Tuning a minibinder against a Pedobacter KTSC domain

The starting design was a 69-residue minibinder that sat against its target, a KTSC domain-containing protein from an unclassified Pedobacter, using an N-terminal loop and two helices.

Target sequence: MAKAETGERLLNTDQKIITSASQTTLYVDYSVKEEILEVAYRPDKIYHYFNVKRKVWQDYKNTVEAGESSGQFVNFRIKPFYKFDRIV

Starting binder sequence: QYEPFEGFYQSIEEAREEGDREELEDLLKNARKLEKVVRKDKDLSSEERKEALKELKDLMDIAEEILNQ

The predicted pose of the binder on its target:
Amino acid sequence: MAKAETGERLLNTDQKIITSASQTTLYVDYSVKEEILEVAYRPDKIYHYFNVKRKVWQDYKNTVEAGESSGQFVNFRIKPFYKFDRIV
Amino acid sequence: QYEPFEGFYQSIEEAREEGDREELEDLLKNARKLEKVVRKDKDLSSEERKEALKELKDLMDIAEEILNQ
């Protein structure tokens, strides 16, 4: 696994969802153990959001799988509420 | 103080540091949408609603001041 250039590691979990249809996100990923949401924004920024409970992740996953907007979810349900680090 | 909007404060600070006016405008738009949701949320007590609305106003004032510089 390649190490992150800013000192944090990419999650690379089995939860990862590629969001090819999104104009906002490249993929989203989630660590159940650490409660970290990883969002890769177009074109090349990656953020970790902390203390994101599994239920919120399930809502995000359901949103993306239903073909609903990944960008609106992150803007409305994630960014306002969770502290973050920029990995890339 | 009121902690639910910690992400907004951090996002505003990041956008200021990067000079990202488009992000500040997007943050304002999102805050206005949340303000409408808070005003209509029947599960909030009167005090909870008042505190959330005050915090959102403070956030929007900060973002607007940066944009007007």
């Amino acid at each position: 696994m390649a190490k992150a250039e800013t000192g944090e590691r990419l999650l690379n979990t089995d939860q990862k969802i590629i969001t090819s249809a999104s104009q906002t996100t490249l993929y989203v990923d989630y660590s159940v153990k650490e409660e970290i949401l990883e969002v890769a924004y177009r074109p090349d920024k990656i953020y970790h959001y902390f203390n994101v409970k599994r239920k919120v992740w399930q809502d995000y996953k359901n949103t993306v799988e239903a073909g609903e907007s990944s960008g609106q979810f992150v803007n409305f349900r994630i960014k306002p509420f969770y502290k973050f680090d920029r990995i890339v | 103080q009121y902690e639910p909007f910690e992400g907004f404060y951090q996002s505003i600070e990041e956008a200021r540091e990067e000079g990202d006016r488009e992000e500040l405008e997007d943050l304002l738009k999102n805050a206005r949408k949340l303000e409408k949701v808070v005003r209509k949320d029947k599960d909030l007590s009167s005090e909870e609603r008042k505190e959330a609305l005050k915090e959102l106003k403070d956030l929007m004032d900060i973002a607007e001041e940066i944009l007007n510089q």

In the binder's loop, Phe5 rested against target Phe81. In its first helix, Glu6 formed a salt bridge with target Lys83, while Gly7 and Phe8 hydrogen bonded, backbone to backbone, with target Pro80. Binder Gln10 lay against target Phe84 and hydrogen bonded to its backbone, and binder Glu14 touched the same ring and hydrogen bonded to target Tyr47. Further salt bridges joined binder Glu18 to target Lys45 and Arg86, and binder Glu23, in the second helix, to target Lys79.

All structures here were computed, and every effect on binding was a judgment from how a prediction model rated the interface, with nothing measured. Each design was compared with the reference, meaning the best design up to that point.

The first design changed binder proline 4 to isoleucine, and this was predicted to impair binding severely. The loop proline had only grazed target Pro80 and Phe81, and with isoleucine the model could no longer place the binder reliably. Proline restricts the backbone, so the loop may have needed that restraint in this sequence, but such light contacts did not explain the result.

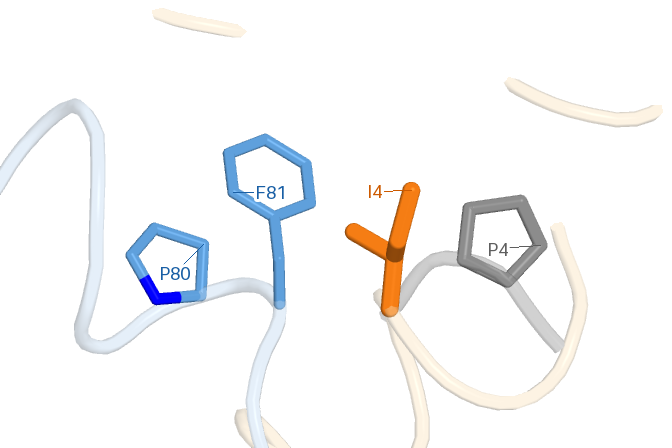
Proline 4 to isoleucine near target Pro80 and Phe81, with the variant laid onto the earlier pose, the old side chain in gray, the new one in orange and the target's residues in blue. Here and below, any dashes link polar atoms that lie close in one sampled model; only those that persist from model to model count as bonds in the text.

Changing lysine 33 to leucine, in the binder's second helix, left predicted affinity about the same. The lysine had only brushed target Phe76, whereas leucine settled against the ring. A hydrocarbon side chain is a natural partner for phenylalanine, yet the closer contact brought no evident benefit, and the starting design remained the reference.

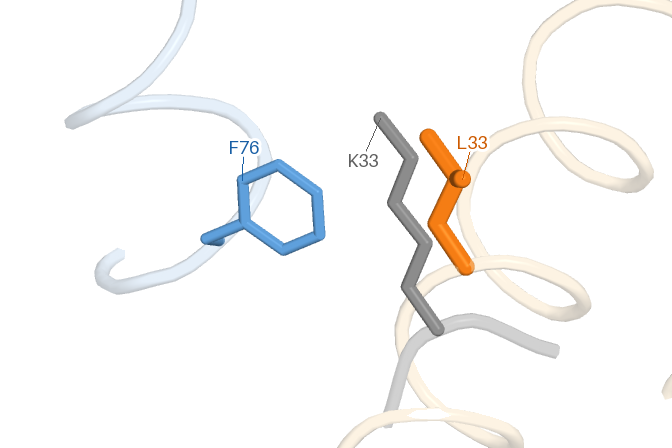
Lysine 33 to leucine, shown with target Phe76.

The next design combined glutamine 10 to arginine with glutamate 23 to asparagine, and it was far inferior by the score. No dependable pose emerged. Arginine put a long, positive side chain where glutamine had bonded to the backbone of target Phe84, and asparagine removed the charge that had paired with target Lys79. Either could have been responsible, and neither was kept.

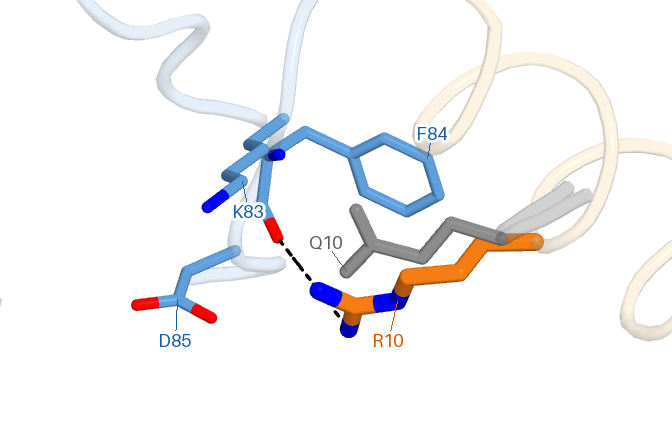
Glutamine 10 to arginine, shown with target Lys83, Phe84 and Asp85.

Substituting binder asparagine 30 to isoleucine was predicted to improve binding. From the second helix, the asparagine had made only glancing contact with target Asn75. Isoleucine fitted against both Asn75 and Phe76, which suggested that a branched, nonpolar side chain here could cover more of the target's helix and shield part of the ring from water. This design became the reference.

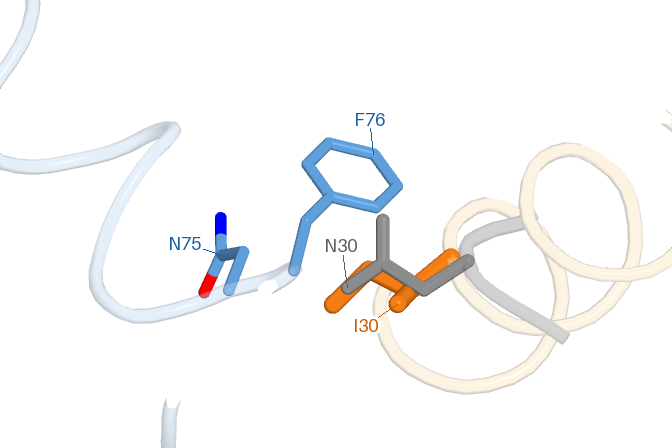
Asparagine 30 to isoleucine, shown with target Asn75 and Phe76.

Phenylalanine 8 to alanine, together with lysine 33 to arginine, was predicted to be tolerated, with little change either way. Alanine preserved the backbone hydrogen bond and still touched target Pro80. Arginine lay against target Phe76, as the lysine did in the current reference. Unless the two effects cancelled, the large ring at binder position 8 had been adding little. The reference stayed as it was.

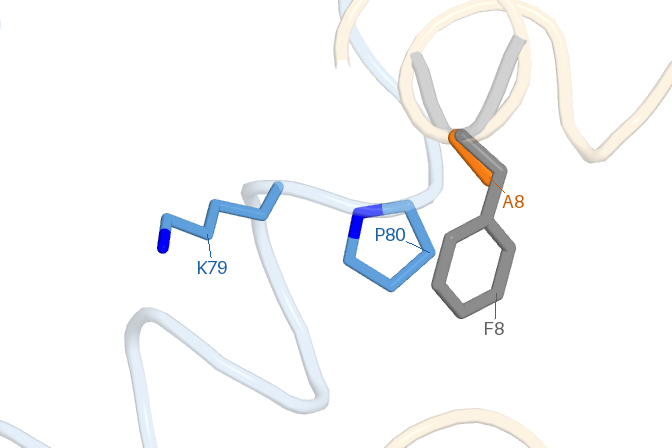
Phenylalanine 8 to alanine, shown with target Lys79 and Pro80.

With binder phenylalanine 5 changed to isoleucine, predicted affinity decreased sharply. The phenylalanine had met target Phe81 ring to ring, and without it the model found no convincing placement. Isoleucine is also hydrophobic, but it is shorter and has no flat face, so shape and reach probably mattered here. The phenylalanine stayed.

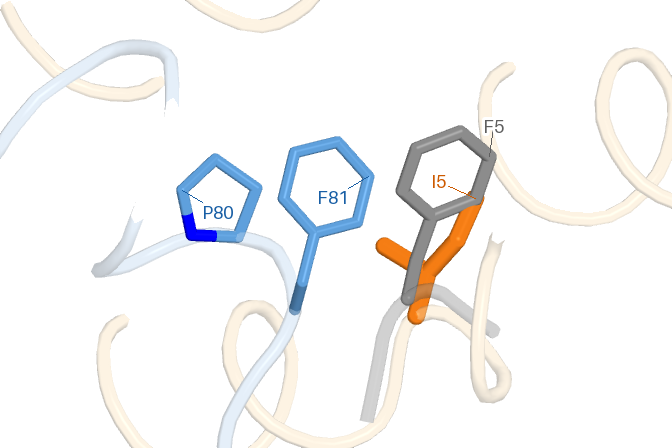
Phenylalanine 5 to isoleucine, shown with target Pro80 and Phe81.

Another design paired phenylalanine 8 to leucine with lysine 33 to threonine, and it was far superior by the score. Leucine kept the backbone bond and the contact with target Pro80, threonine kept the contact with target Phe76, and binder Leu34 actually lost its contact with Phe76. The contacts therefore did not account for the gain. The smaller side chains may have let the surfaces seat more comfortably, but neither substitution could be credited alone. Both were carried forward in the new reference.

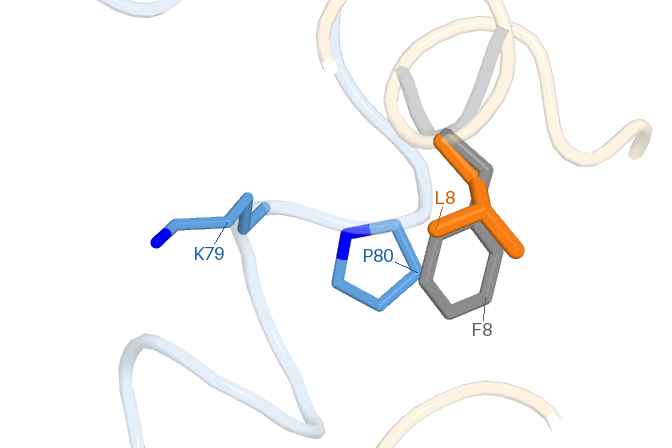
Phenylalanine 8 to leucine, shown with target Lys79 and Pro80.

Glutamine 10 to isoleucine and glutamate 14 to isoleucine, made together, were predicted to be severely damaging. The binder's position became uncertain. Its original residues had both touched target Phe84 while hydrogen bonding to the Phe84 backbone and to target Tyr47, respectively. An isoleucine side chain can make neither bond, so this patch seemed to need polar groups despite its aromatic rings. The two effects could not be separated, and both were discarded.

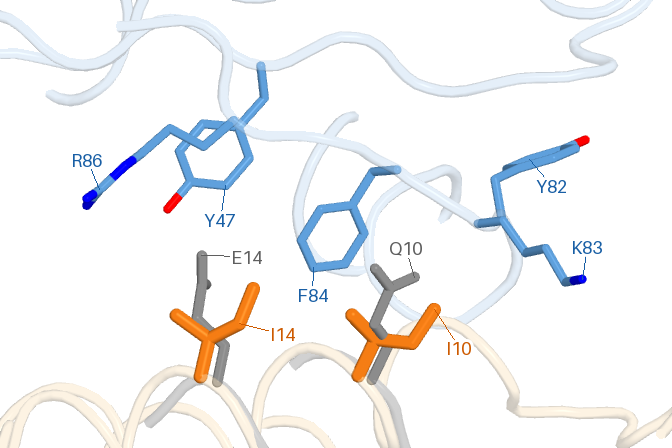
Glutamine 10 to isoleucine and glutamate 14 to isoleucine, shown with target Tyr47, Tyr82, Lys83, Phe84 and Arg86.

Taking binder leucine 8 to tryptophan lowered predicted affinity greatly. Leucine had sat against target Pro80 while bonding to it through the backbone, and the tryptophan design had no trustworthy pose. Alanine, leucine and phenylalanine had all been accommodated here, so the larger double ring plausibly exceeded the room available where the two backbones approached. Leucine was retained.

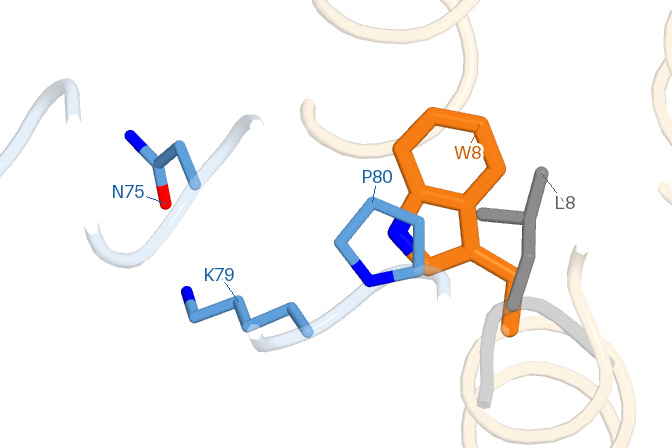
Leucine 8 to tryptophan, shown with target Asn75, Lys79 and Pro80.

Glutamate 3 to valine was predicted to be essentially neutral. Neither side chain made lasting contact with the target from this spot in the binder's loop, which fitted the indifference to losing a charge. The reference kept its glutamate.

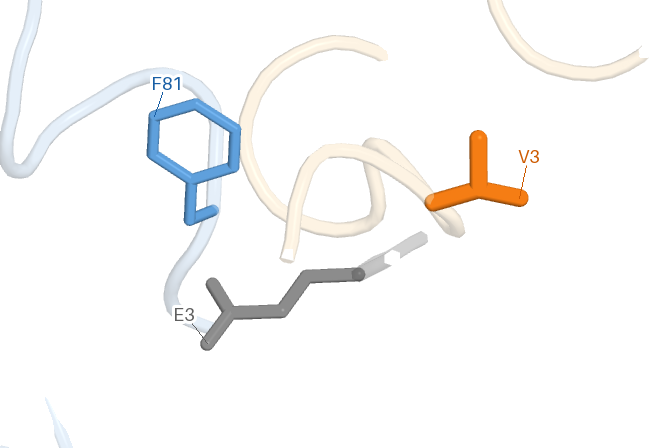
Glutamate 3 to valine, shown with target Phe81.

The design with binder glutamine 10 changed to glutamate was predicted to bind much more weakly. Glutamate still lay against target Phe84, was still modelled with a hydrogen bond to its backbone, and also touched target Lys83, so the contacts gave no clear explanation. The two side chains are almost the same shape, but glutamine is neutral and can donate hydrogen bonds, while glutamate is charged and normally only accepts them. That difference may have been costly against the target's backbone. Glutamine stayed, this time supported by a single substitution.

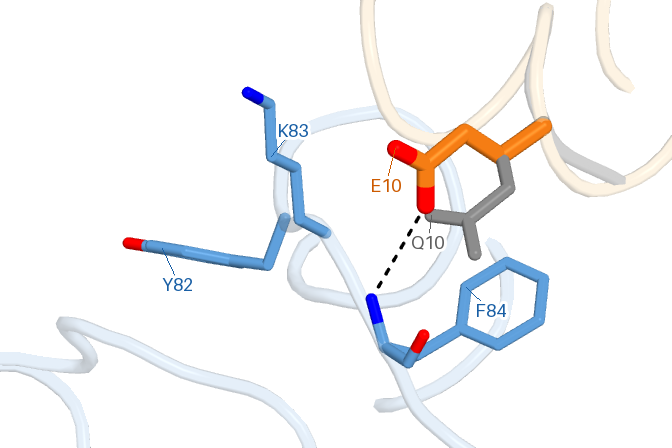
Glutamine 10 to glutamate, shown with target Tyr82, Lys83 and Phe84.

Glycine 7 to tryptophan with serine 11 to leucine gave a design that was inferior by the score. The binder adopted a different pose, in which the tryptophan leaned on target Arg77 and the backbone bond from position 7 to target Pro80 was gone. The serine had lightly touched target Lys79 and Phe84, but leucine found no steady partner. Glycine allows very close backbone approach, so added bulk may have forced the shift, although either substitution could have contributed. Neither was adopted.

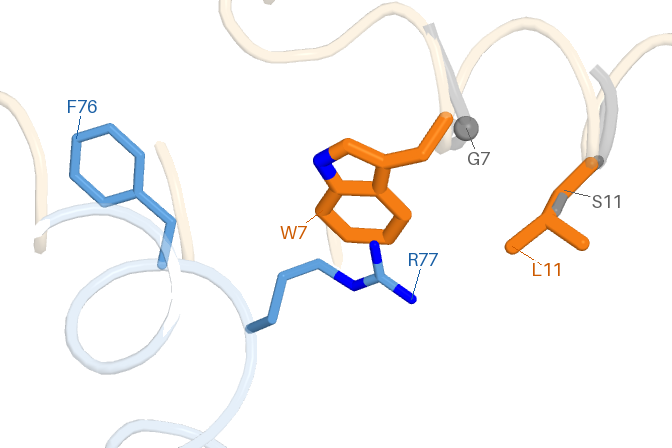
Glycine 7 to tryptophan and serine 11 to leucine, shown with target Phe76 and Arg77, with the old binder laid onto the new pose.

Changing binder threonine 33 to phenylalanine made no appreciable difference to predicted binding. Both residues rested against target Phe76. As with leucine earlier, offering that ring more hydrophobic surface from this position earned nothing, and threonine remained.

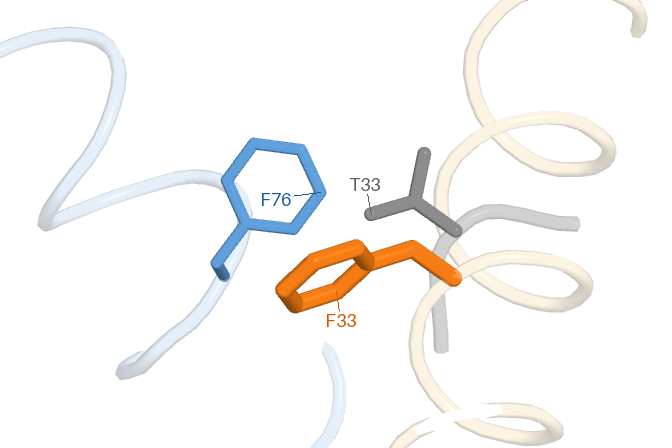
Threonine 33 to phenylalanine, shown with target Phe76.

Phenylalanine 5 to isoleucine, now in the reference containing Leu8 and Thr33, was predicted to impair binding greatly. This time there was a pose, and the isoleucine did reach target Phe81. Merely touching the ring was apparently insufficient, consistent with a need for the broader aromatic face. The reference was unchanged.

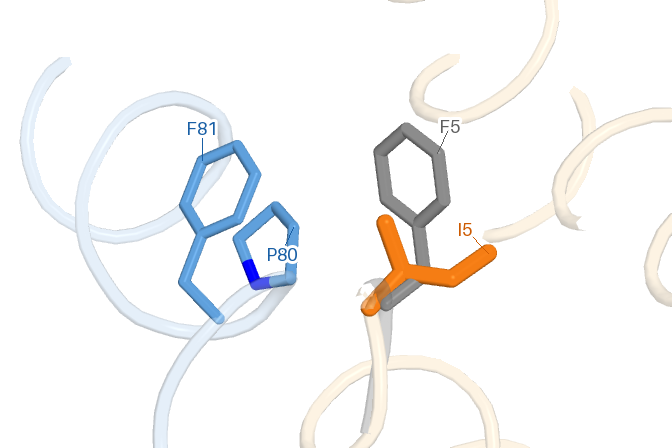
Phenylalanine 5 to isoleucine, shown with target Pro80 and Phe81.

Proline 4 to isoleucine, made in that same reference, was predicted to be advantageous. Like the proline, isoleucine only skimmed target Pro80 and Phe81, but elsewhere binder Leu34 regained contact with target Phe76. A small adjustment in how the binder sat may have been responsible. The same substitution had been very damaging in the starting design, so its effect evidently depended on the surrounding sequence. This design became the reference.

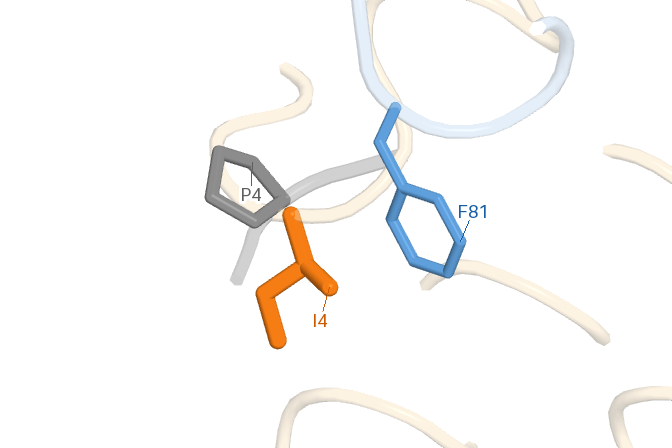
Proline 4 to isoleucine, shown with target Phe81.

With Ile4 in place, phenylalanine 5 to isoleucine caused a steep decrease in predicted affinity. The binder's ring had still been resting against target Phe81, and its replacement left the pose unresolved. The substitution had now fared badly in three backgrounds, and it was dropped again.

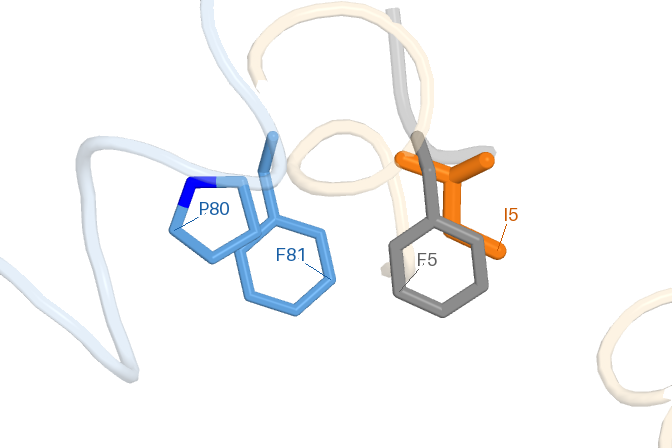
Phenylalanine 5 to isoleucine near target Pro80 and Phe81, with the variant laid onto the earlier pose.

The best design overall thus carried proline 4 to isoleucine, phenylalanine 8 to leucine, asparagine 30 to isoleucine and lysine 33 to threonine. It was far superior to the start by the score, and its interface was predicted with confidence.

Final binder sequence: QYEIFEGLYQSIEEAREEGDREELEDLLKIARTLEKVVRKDKDLSSEERKEALKELKDLMDIAEEILNQ

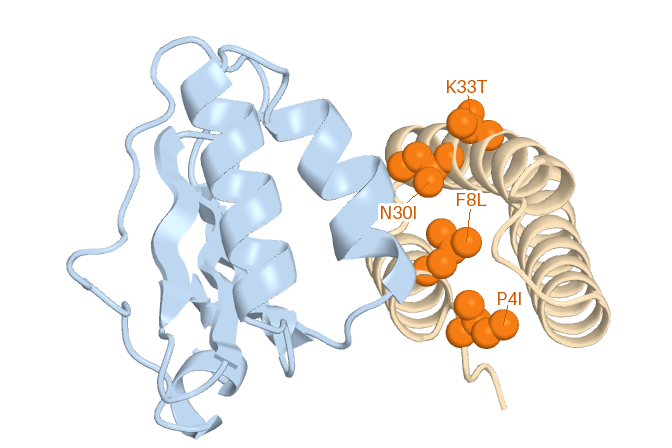
The final complex, with the target in pale blue, the binder in pale orange and the side chains that differ from the start as orange spheres.

Against this target, the predictions favored a binder with an aromatic ring at position 5 for target Phe81 and a neutral glutamine at position 10 for target Phe84. Around target Pro80, they favored keeping the backbone bonds from Gly7 and a moderately sized residue at position 8, leucine in the best design. Target Asn75 and Phe76 were better served by a nonpolar isoleucine at binder position 30, with Leu34 also reaching Phe76 and Pro80. Position 33 accepted varied side chains, position 3 tolerated valine, and isoleucine at position 4 helped only after other changes.

The best design also retained Glu14 bonding to target Tyr47, and Glu18 and Glu23 pairing with target Arg86 and Lys79, though none was tested alone. The predictions disfavored trading the ring at binder position 5 for isoleucine, putting a charge at position 10, stripping the polar groups from positions 10 and 14 together, and crowding the backbone contact at target Pro80 with tryptophan.